# Mutating a helical minibinder against a DUF86 protein

The target is a DUF86 domain-containing protein from the Bacteroidota/Chlorobiota group. Its site consists of two helical stretches and the loop between them, which offer exposed backbone, hydrophobic patches and charges of both signs.

Target sequence: MTLKKRNYRIYLEDIHLSMTRIVEYVGDISFDGFKQNHLIIDAVVRNFEIIGEASKNIPEQIKEKYPEIPWKKMYSLRNLMSHEYFGVDYEMIWEIITSDLPQNIKDMSKILKAE

The binder has 73 residues and meets this site with two helices.

Starting binder sequence: NIIIKILKAIIAFLQEILEVLLRKLYILEKEDEKNPGIVKELDKMIDATNEQIDKYDEELKEAQKELKEEEAQ

Co-folded model of the target and the binder:
């Protein structure tokens, strides 16, 4: 029990870290600046993939306990961004980063303290 | 390899569907009025699309592994 609980905590930590990195990478650039910055876009995409991959290892019981985290959407974003996806809706991604992710980071911080 | 090209095309098509579904879900979740029936149907479609992507991703990985093994001979 204890070892298994610690194993999925590592994935919670990965999710929190990668969410934090995305927000740090975009910083206070504009949407136009984001669209033109290939390096930041690639880093953002990679971290969304890490978040989605890590979410696969979170037990369903934990996902049900913390429905404020959009577990399914995180996995969906990983599937969307895999295989060098070129049809990216940058407006949707930008809205997720700027409008949703800061609260998701706060929620993940609370989860990490409780688990 | 023609099999690998076909699998990548199927995945790309499914990714286009997934993007449309996610965009619709994101819009509906931001509206003042709740549409729980529509949200539930979108969730089902997203689940089905993800399952298909996962299936073809596994087939792609198997085809790529087989090609790499053939090239190593």
């Amino acid at each position: 029990m204890t070892l298994k609980k610690r194993n999925y905590r590592i994935y919670l930590e990965d999710i929190h870290l990668s969410m934090t990195r995305i927000v740090e990478y975009v910083g206070d650039i504009s949407f136009d600046g984001f669209k033109q910055n290939h390096l930041i876009i690639d880093a953002v995409v990679r971290n969304f993939e890490i978040i989605g991959e890590a979410s696969k290892n979170i037990p369903e019981q934990i996902k049900e306990k913390y429905p404020e985290i959009p577990w399914k959407k995180m996995y969906s974003l990983r599937n969307l961004m895999s295989h060098e996806y070129f049809g990216v809706d940058y407006e949707m991604i930008w809205e997720i980063i700027t409008s949703d992710l800061p609260q998701n980071i706060k929620d993940m911080s609370k989860i990490l303290k409780a688990e | 390899n023609i099999i690998i090209k076909i699998l990548k095309a199927i995945i790309a098509f499914l990714q286009e569907i997934l993007e449309v579904l996610l965009r619709k879900l994101y819009i509906l979740e931001k509206e003042d009025e709740k549409n729980p029936g529509i949200v539930k149907e979108l969730d089902k479609m997203i689940d089905a699309t993800n399952e298909q992507i996962d299936k073809y991703d596994e087939e792609l990985k198997e085809a790529q592994k087989e090609l790499k093994e053939e090239e190593a001979q």

All structures and effects on binding here are computed predictions, not measurements. Each variant is made from the working design, the best so far, and compared with it. Residues cited with numbers up to 61 are the binder's, and those from 72 upward are the target's.

## The target loop and its flanking helices

The first variant combines Glu19→Tyr and Leu60→Phe. Glu19, on the binder's first helix, lies against target Leu80 and Asp89 and hydrogen-bonds to Tyr85 and the Asp89 backbone, while Leu60, on the second helix, only grazes His83. Predicted affinity is far lower. The complex has no reliable pose, so contacts cannot explain the loss, and neither aromatic ring can be blamed alone.

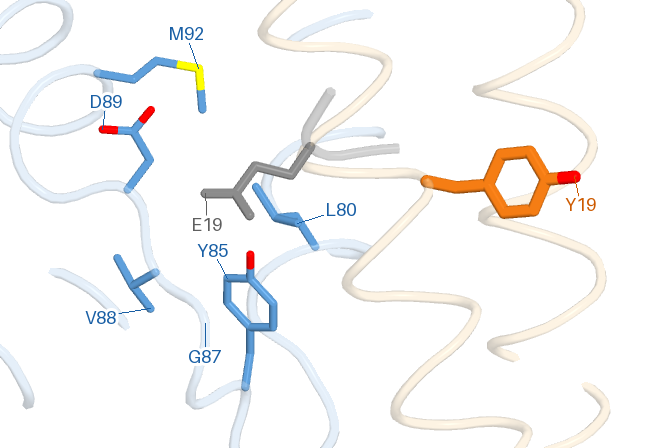
Glu19→Tyr is overlaid on the earlier pose near target Leu80, Tyr85 and Asp89, with the old side chain gray, the new one orange and target residues blue. Here and below, any dashes link polar atoms that lie close in one sampled model; the text goes by what most predictions agree on, which may be fewer bonds.

Asn50→Ser shortens a second-helix residue that rests on target Ser76 and hydrogen-bonds to both Ser76 and Asn79. The mutation is predicted to weaken binding. Serine still bonds to Asn79 but loses Ser76, probably because it is too short to bridge them as the amide does.

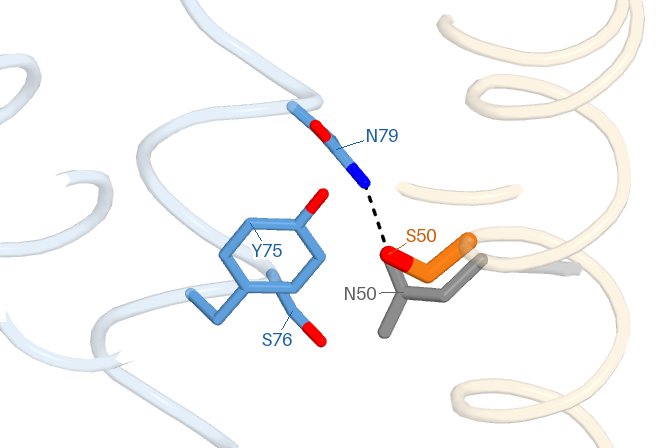
Asn50→Ser is shown with target Tyr75, Ser76 and Asn79.

Ala12→Ser and Tyr26→Met come together on the first helix. Ala12 has no lasting target contact, and Tyr26 leans on target Glu95 and Ile96. This variant is superior by the score, and both mutations enter the working design. Ser12 only brushes Tyr85, whereas Met26 keeps the tyrosine's partners and adds Met92. Nearby, binder Lys30 gains a salt bridge to Glu95. Flexible methionine may fit this hydrophobic patch better than a rigid ring, though the variant does not separate the two mutations.

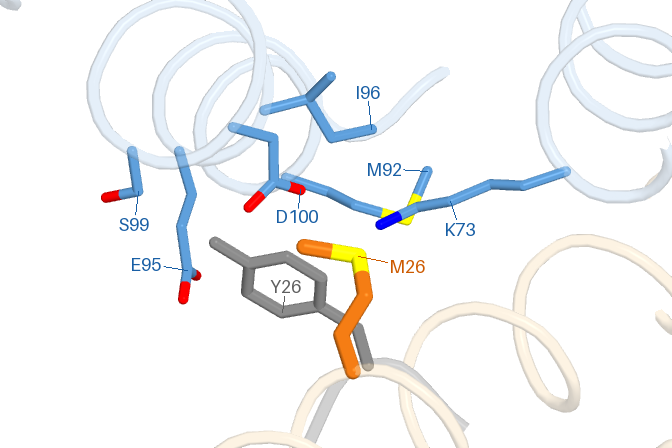
Tyr26→Met is shown with target Met92, Glu95 and Ile96.

Gln15→Gly is paired with Lys30→Leu. Gln15 hydrogen-bonds to the backbone of target Asn79, Leu80 and Ser82 and sits against Leu80 and Tyr85, while Lys30 pairs with Glu95. Together they are predicted to weaken binding greatly. Gly15 scarcely reaches Leu80, and Leu30 finds no steady partner. The lost backbone bonds are a likely cause, but the missing salt bridge and glycine's low helix propensity may contribute.

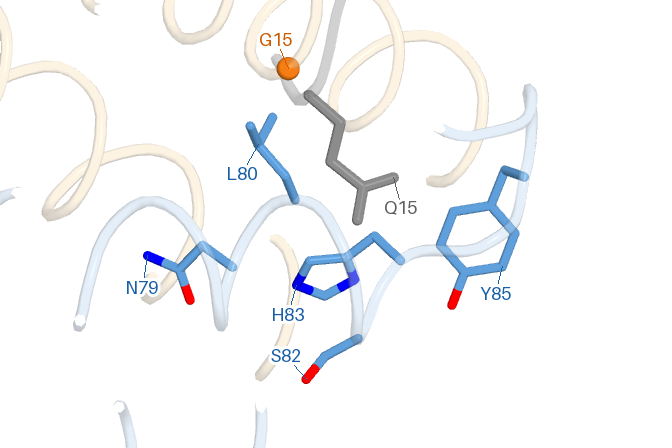
Gln15→Gly is shown with target Asn79, Leu80, Ser82 and Tyr85.

The next variant joins Lys30→Leu to Asp57→Trp, replacing the salt bridge to target Glu95 and a hydrogen bond to His83. Predicted affinity is lower. Trp57 rests on His83, and Leu30 only skims Glu95. Nonpolar contact apparently fails to repay the polar interactions given up, although the cost cannot be assigned to either position.

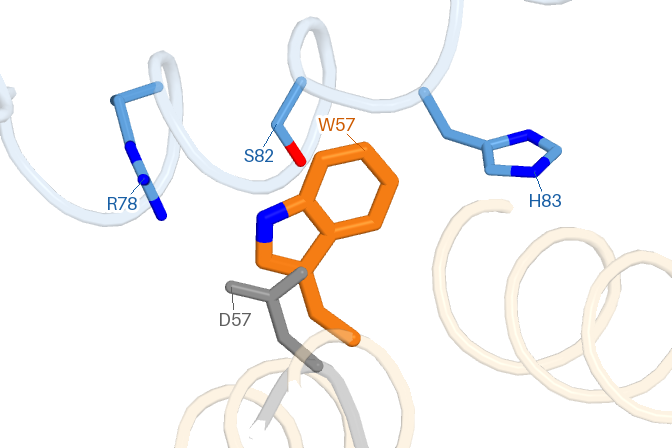
Asp57→Trp is shown with target Arg78, Ser82 and His83.

Glu19→Gln removes a charge while keeping the side chain's shape. In the working design, Glu19 nestles among target Leu80, Val88, Asp89 and Met92, bonding to Tyr85 and the Asp89 backbone, with its carboxylate near that of Asp89. The mutation is predicted to strengthen binding and is carried forward. Gln19 keeps the packing and the Asp89 backbone bond, and trades Tyr85 for the Gly87 backbone. Binder Gln15 also gains a further bond to Ser82. The amide probably helps by ending the repulsion and by donating a hydrogen bond, which a charged carboxylate cannot do.

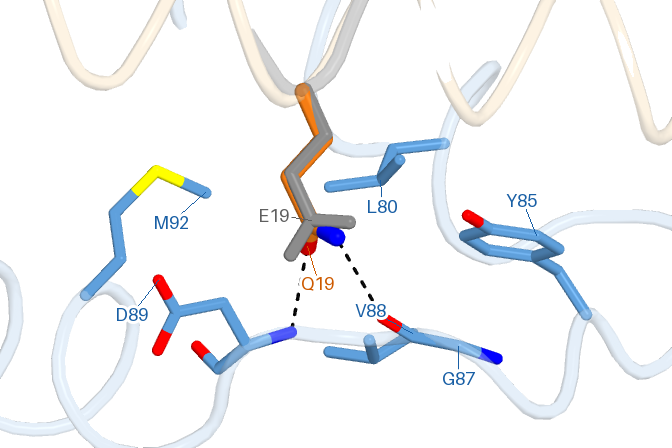
Glu19→Gln is shown with target Leu80, Gly87, Val88 and Asp89.

## Around target Arg78, Lys72 and Met92

Lys61→Glu reverses a positive charge that lies near target Arg78. Predicted affinity is about the same, so the working design keeps Lys61. Glu61 makes no lasting contact, while binder Asp57 gains a salt bridge to Arg78. Charge pairing at this edge seems to matter little, perhaps because water screens it.

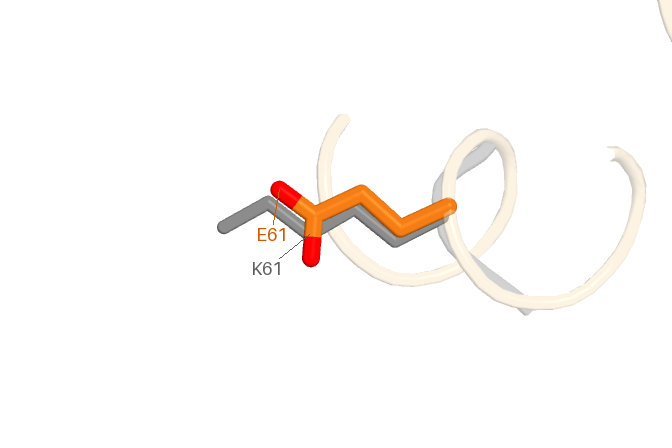
Lys61→Glu is shown with no target residue close enough to draw.

Asp43→Glu lengthens a second-helix acid that lies against target Lys72 and forms a salt bridge with it. By the score, the variant is level with the working design, and it is not kept. Glu43 has no steady target contact, which suggests that the bridge is dispensable.

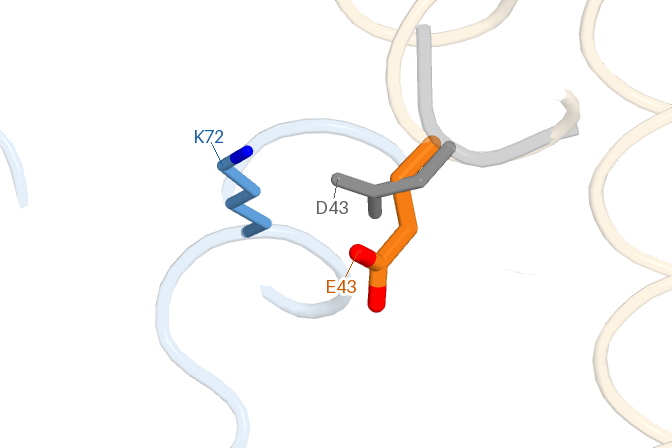
Asp43→Glu is shown with target Lys72.

Gln19→Glu and Met26→Tyr restore two starting residues. Gln19 bonds to the backbone of target Gly87 and Asp89, and Met26 covers Met92 and Ile96. The variant is far inferior by the score. Glu19 again puts a negative charge beside Asp89 and lacks the Gly87 bond, and neither restored residue packs against Met92. Only Ser12 now differs from the start, so the earlier gains probably owe little to that serine alone.

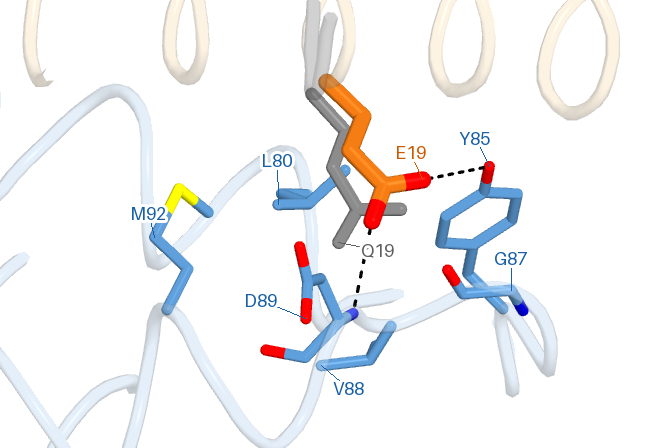
Gln19→Glu is shown with target Tyr85, Gly87, Asp89 and Met92.

Asp43→Glu returns with Ile46→Met. Asp43 pairs with target Lys72, while Ile46 lightly touches Lys72 and Ser76. Predicted binding is essentially unchanged, and neither mutation is retained. Glu43 meets Lys72 without a salt bridge, and Met46 only grazes Ser76. Binder Leu22 exchanges Ser76 for Lys73, Leu77 and Met92, apparently to no net benefit.

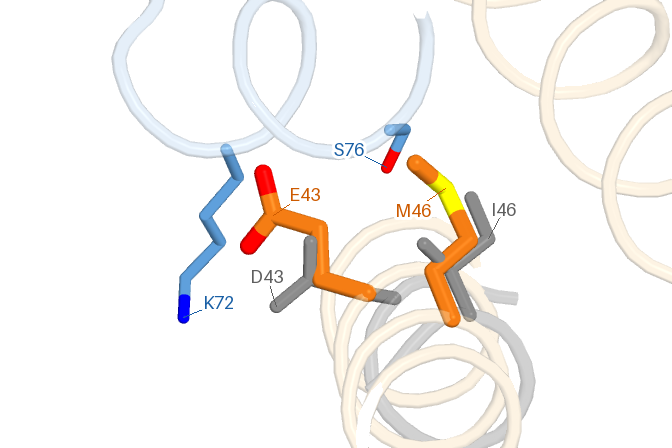
Asp43→Glu and Ile46→Met are shown with target Lys72 and Ser76.

Another variant couples Lys5→Met, at a position with no regular target partner, to Asp43→Glu at the Lys72 salt bridge. Predicted affinity hardly moves, and the working design stands. Neither new side chain holds a target contact, consistent with both positions being peripheral.

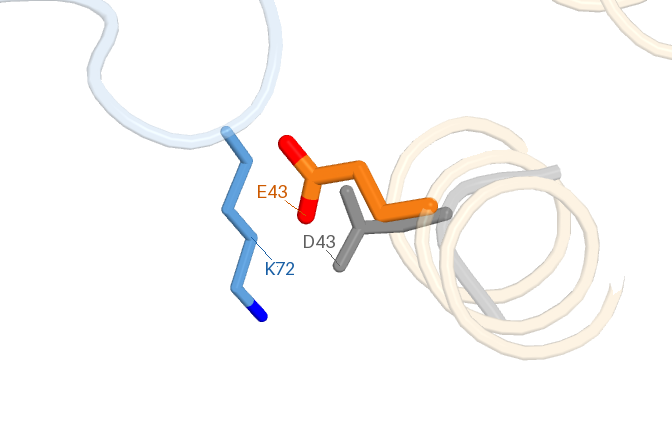
Asp43→Glu is shown beside target Lys72.

Arg23→Asn accompanies Ile46→Tyr. Arg23 lies along target Met92 and forms a salt bridge with Glu95, whereas Ile46 just reaches Lys72 and Ser76. The pair is predicted to weaken binding. Asn23 hydrogen-bonds to Asp89, and Tyr46 settles against Lys72 and Ser76, bonding to the latter. Meanwhile, binder Gln19 loses its hold on Gly87 and Val88. Losing the arginine's contacts and loosening the grip on the loop may outweigh the additions, but either mutation could be responsible.

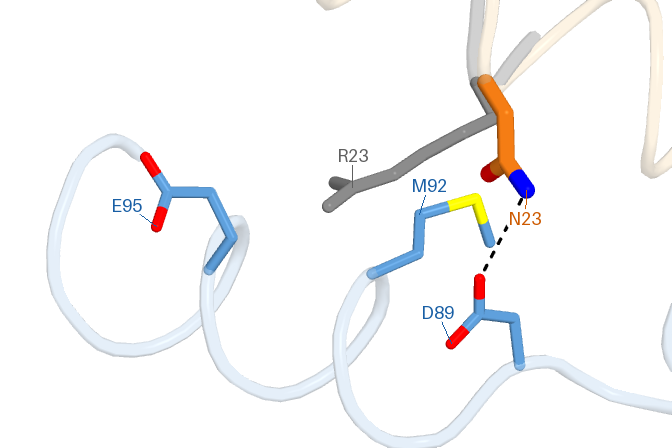
Arg23→Asn is shown with target Asp89, Met92 and Glu95.

## The backbone of the target loop

Gln15→Ser alters only the residue that bonds to the backbone of target Asn79, Leu80 and Ser82 and lies against Leu80 and Tyr85. Predicted affinity is much lower. Ser15 touches Glu84 instead and makes none of those bonds. Binder Leu18 also loses Asn79, and Asp57 loses its bond to His83. In agreement with the glycine variant, this position appears to need glutamine's reach and its amide.

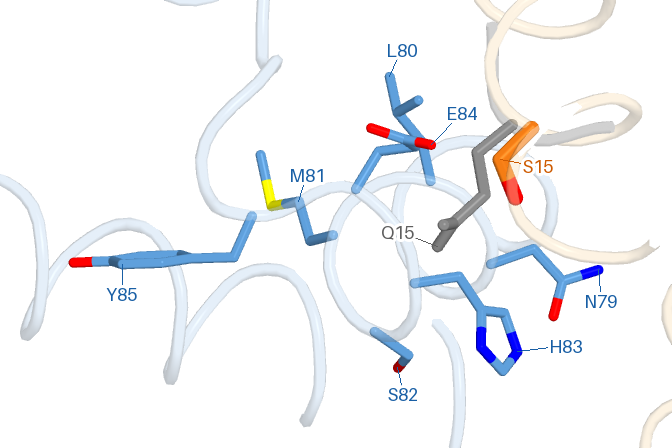
Gln15→Ser is shown with target Asn79, Leu80, Ser82 and Glu84.

Gln19→Lys puts a positive charge where glutamine bonds to the backbone of target Gly87 and Asp89 and packs among Leu80, Val88 and Met92. The result is inferior by the score. Lys19 bonds to Tyr85 and the Gly87 backbone, but loses Val88, Met92 and the Asp89 backbone bond, and forms no salt bridge with Asp89. Since glutamine outranks both glutamate and lysine, matching the loop's backbone seems more valuable than opposing its charge.

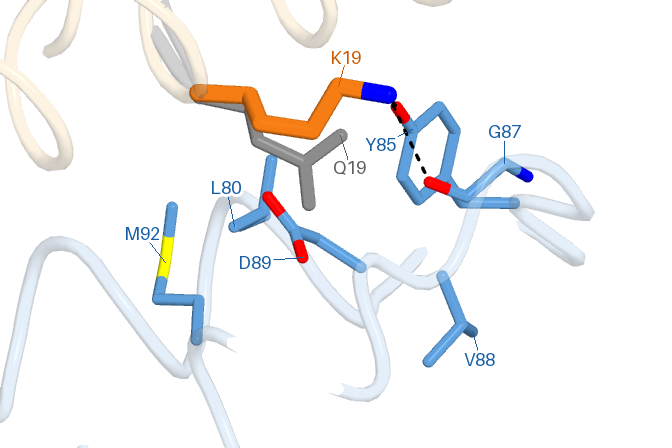
Gln19→Lys is shown with target Tyr85, Gly87, Val88 and Asp89.

## Along the binder's second helix

Asp43→Asn neutralizes the acid that pairs with target Lys72. The score does not meaningfully change, and Asp43 stays. Asn43 makes only glancing contact with the lysine, so this salt bridge again appears to add little.

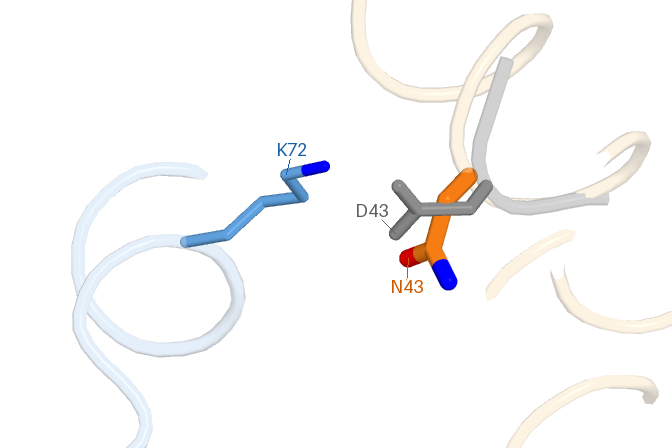
Asp43→Asn is shown with target Lys72.

Ile53→Arg replaces a compact hydrophobic side chain resting on target Asn79. This mutation is predicted to weaken binding. Arg53 keeps that contact and bonds to Ser82, but it brings its charge close to target Arg78, and binder Gln15 loses a bond to Ser82. Repulsion and competition for the serine are both plausible causes.

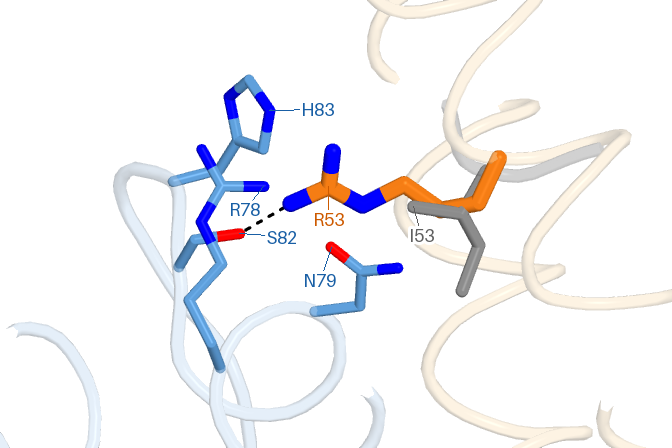
Ile53→Arg is shown with target Arg78, Asn79 and Ser82.

Lys44→Arg comes with Asp57→Gly. Lys44 has no persistent target contact, and Asp57 hydrogen-bonds to target His83. Predicted affinity stays roughly where it was, and the pair is not adopted. Arg44 finds no partner, and Gly57 hardly meets His83. The His83 bond thus seems expendable, which hints that the earlier Lys30→Leu and Asp57→Trp variant suffers from losing the lysine or from tryptophan's bulk.

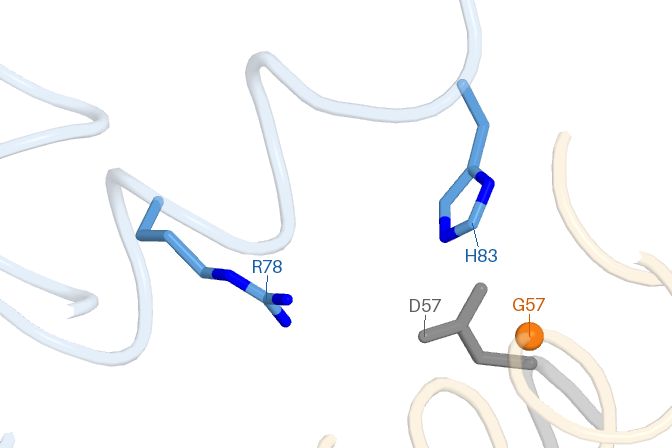
Asp57→Gly is shown with target Arg78 and His83.

## The whole interface

The best design carries Ala12→Ser, Glu19→Gln and Tyr26→Met. Its predicted affinity is far higher than that of the starting binder, and its interface is modelled with confidence.

Final binder sequence: NIIIKILKAIISFLQEILQVLLRKLMILEKEDEKNPGIVKELDKMIDATNEQIDKYDEELKEAQKELKEEEAQ

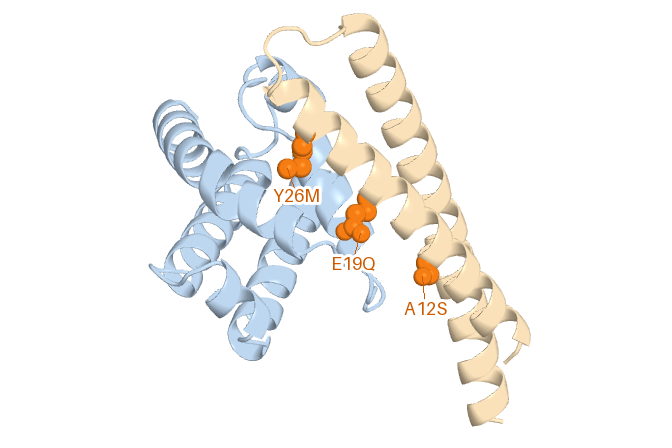
The final complex is shown with the target pale blue, the binder pale orange and the side chains that differ from the start as orange spheres.

Above all, the predictions favor glutamine at binder positions 15 and 19, where long, neutral amides can bond to backbone in and beside the target loop while packing against Leu80. On the second helix, they favor Asn50 spanning target Ser76 and Asn79, and isoleucine over arginine at 53. Methionine at 26 appears to suit target Met92 and Ile96, with binder Arg23 and Lys30 facing Glu95, although the evidence for these three comes only from paired mutations.

The predictions argue against short side chains at 15 and 50, either charge at 19, and a positive charge at 53 near target Arg78. Aromatic residues at 19 and 60 are disfavored when introduced together. The mutations tried at 5, 43, 44 and 61 make little difference, which suggests that this target rewards a close fit to its loop more than charge pairing around Lys72 and Arg78.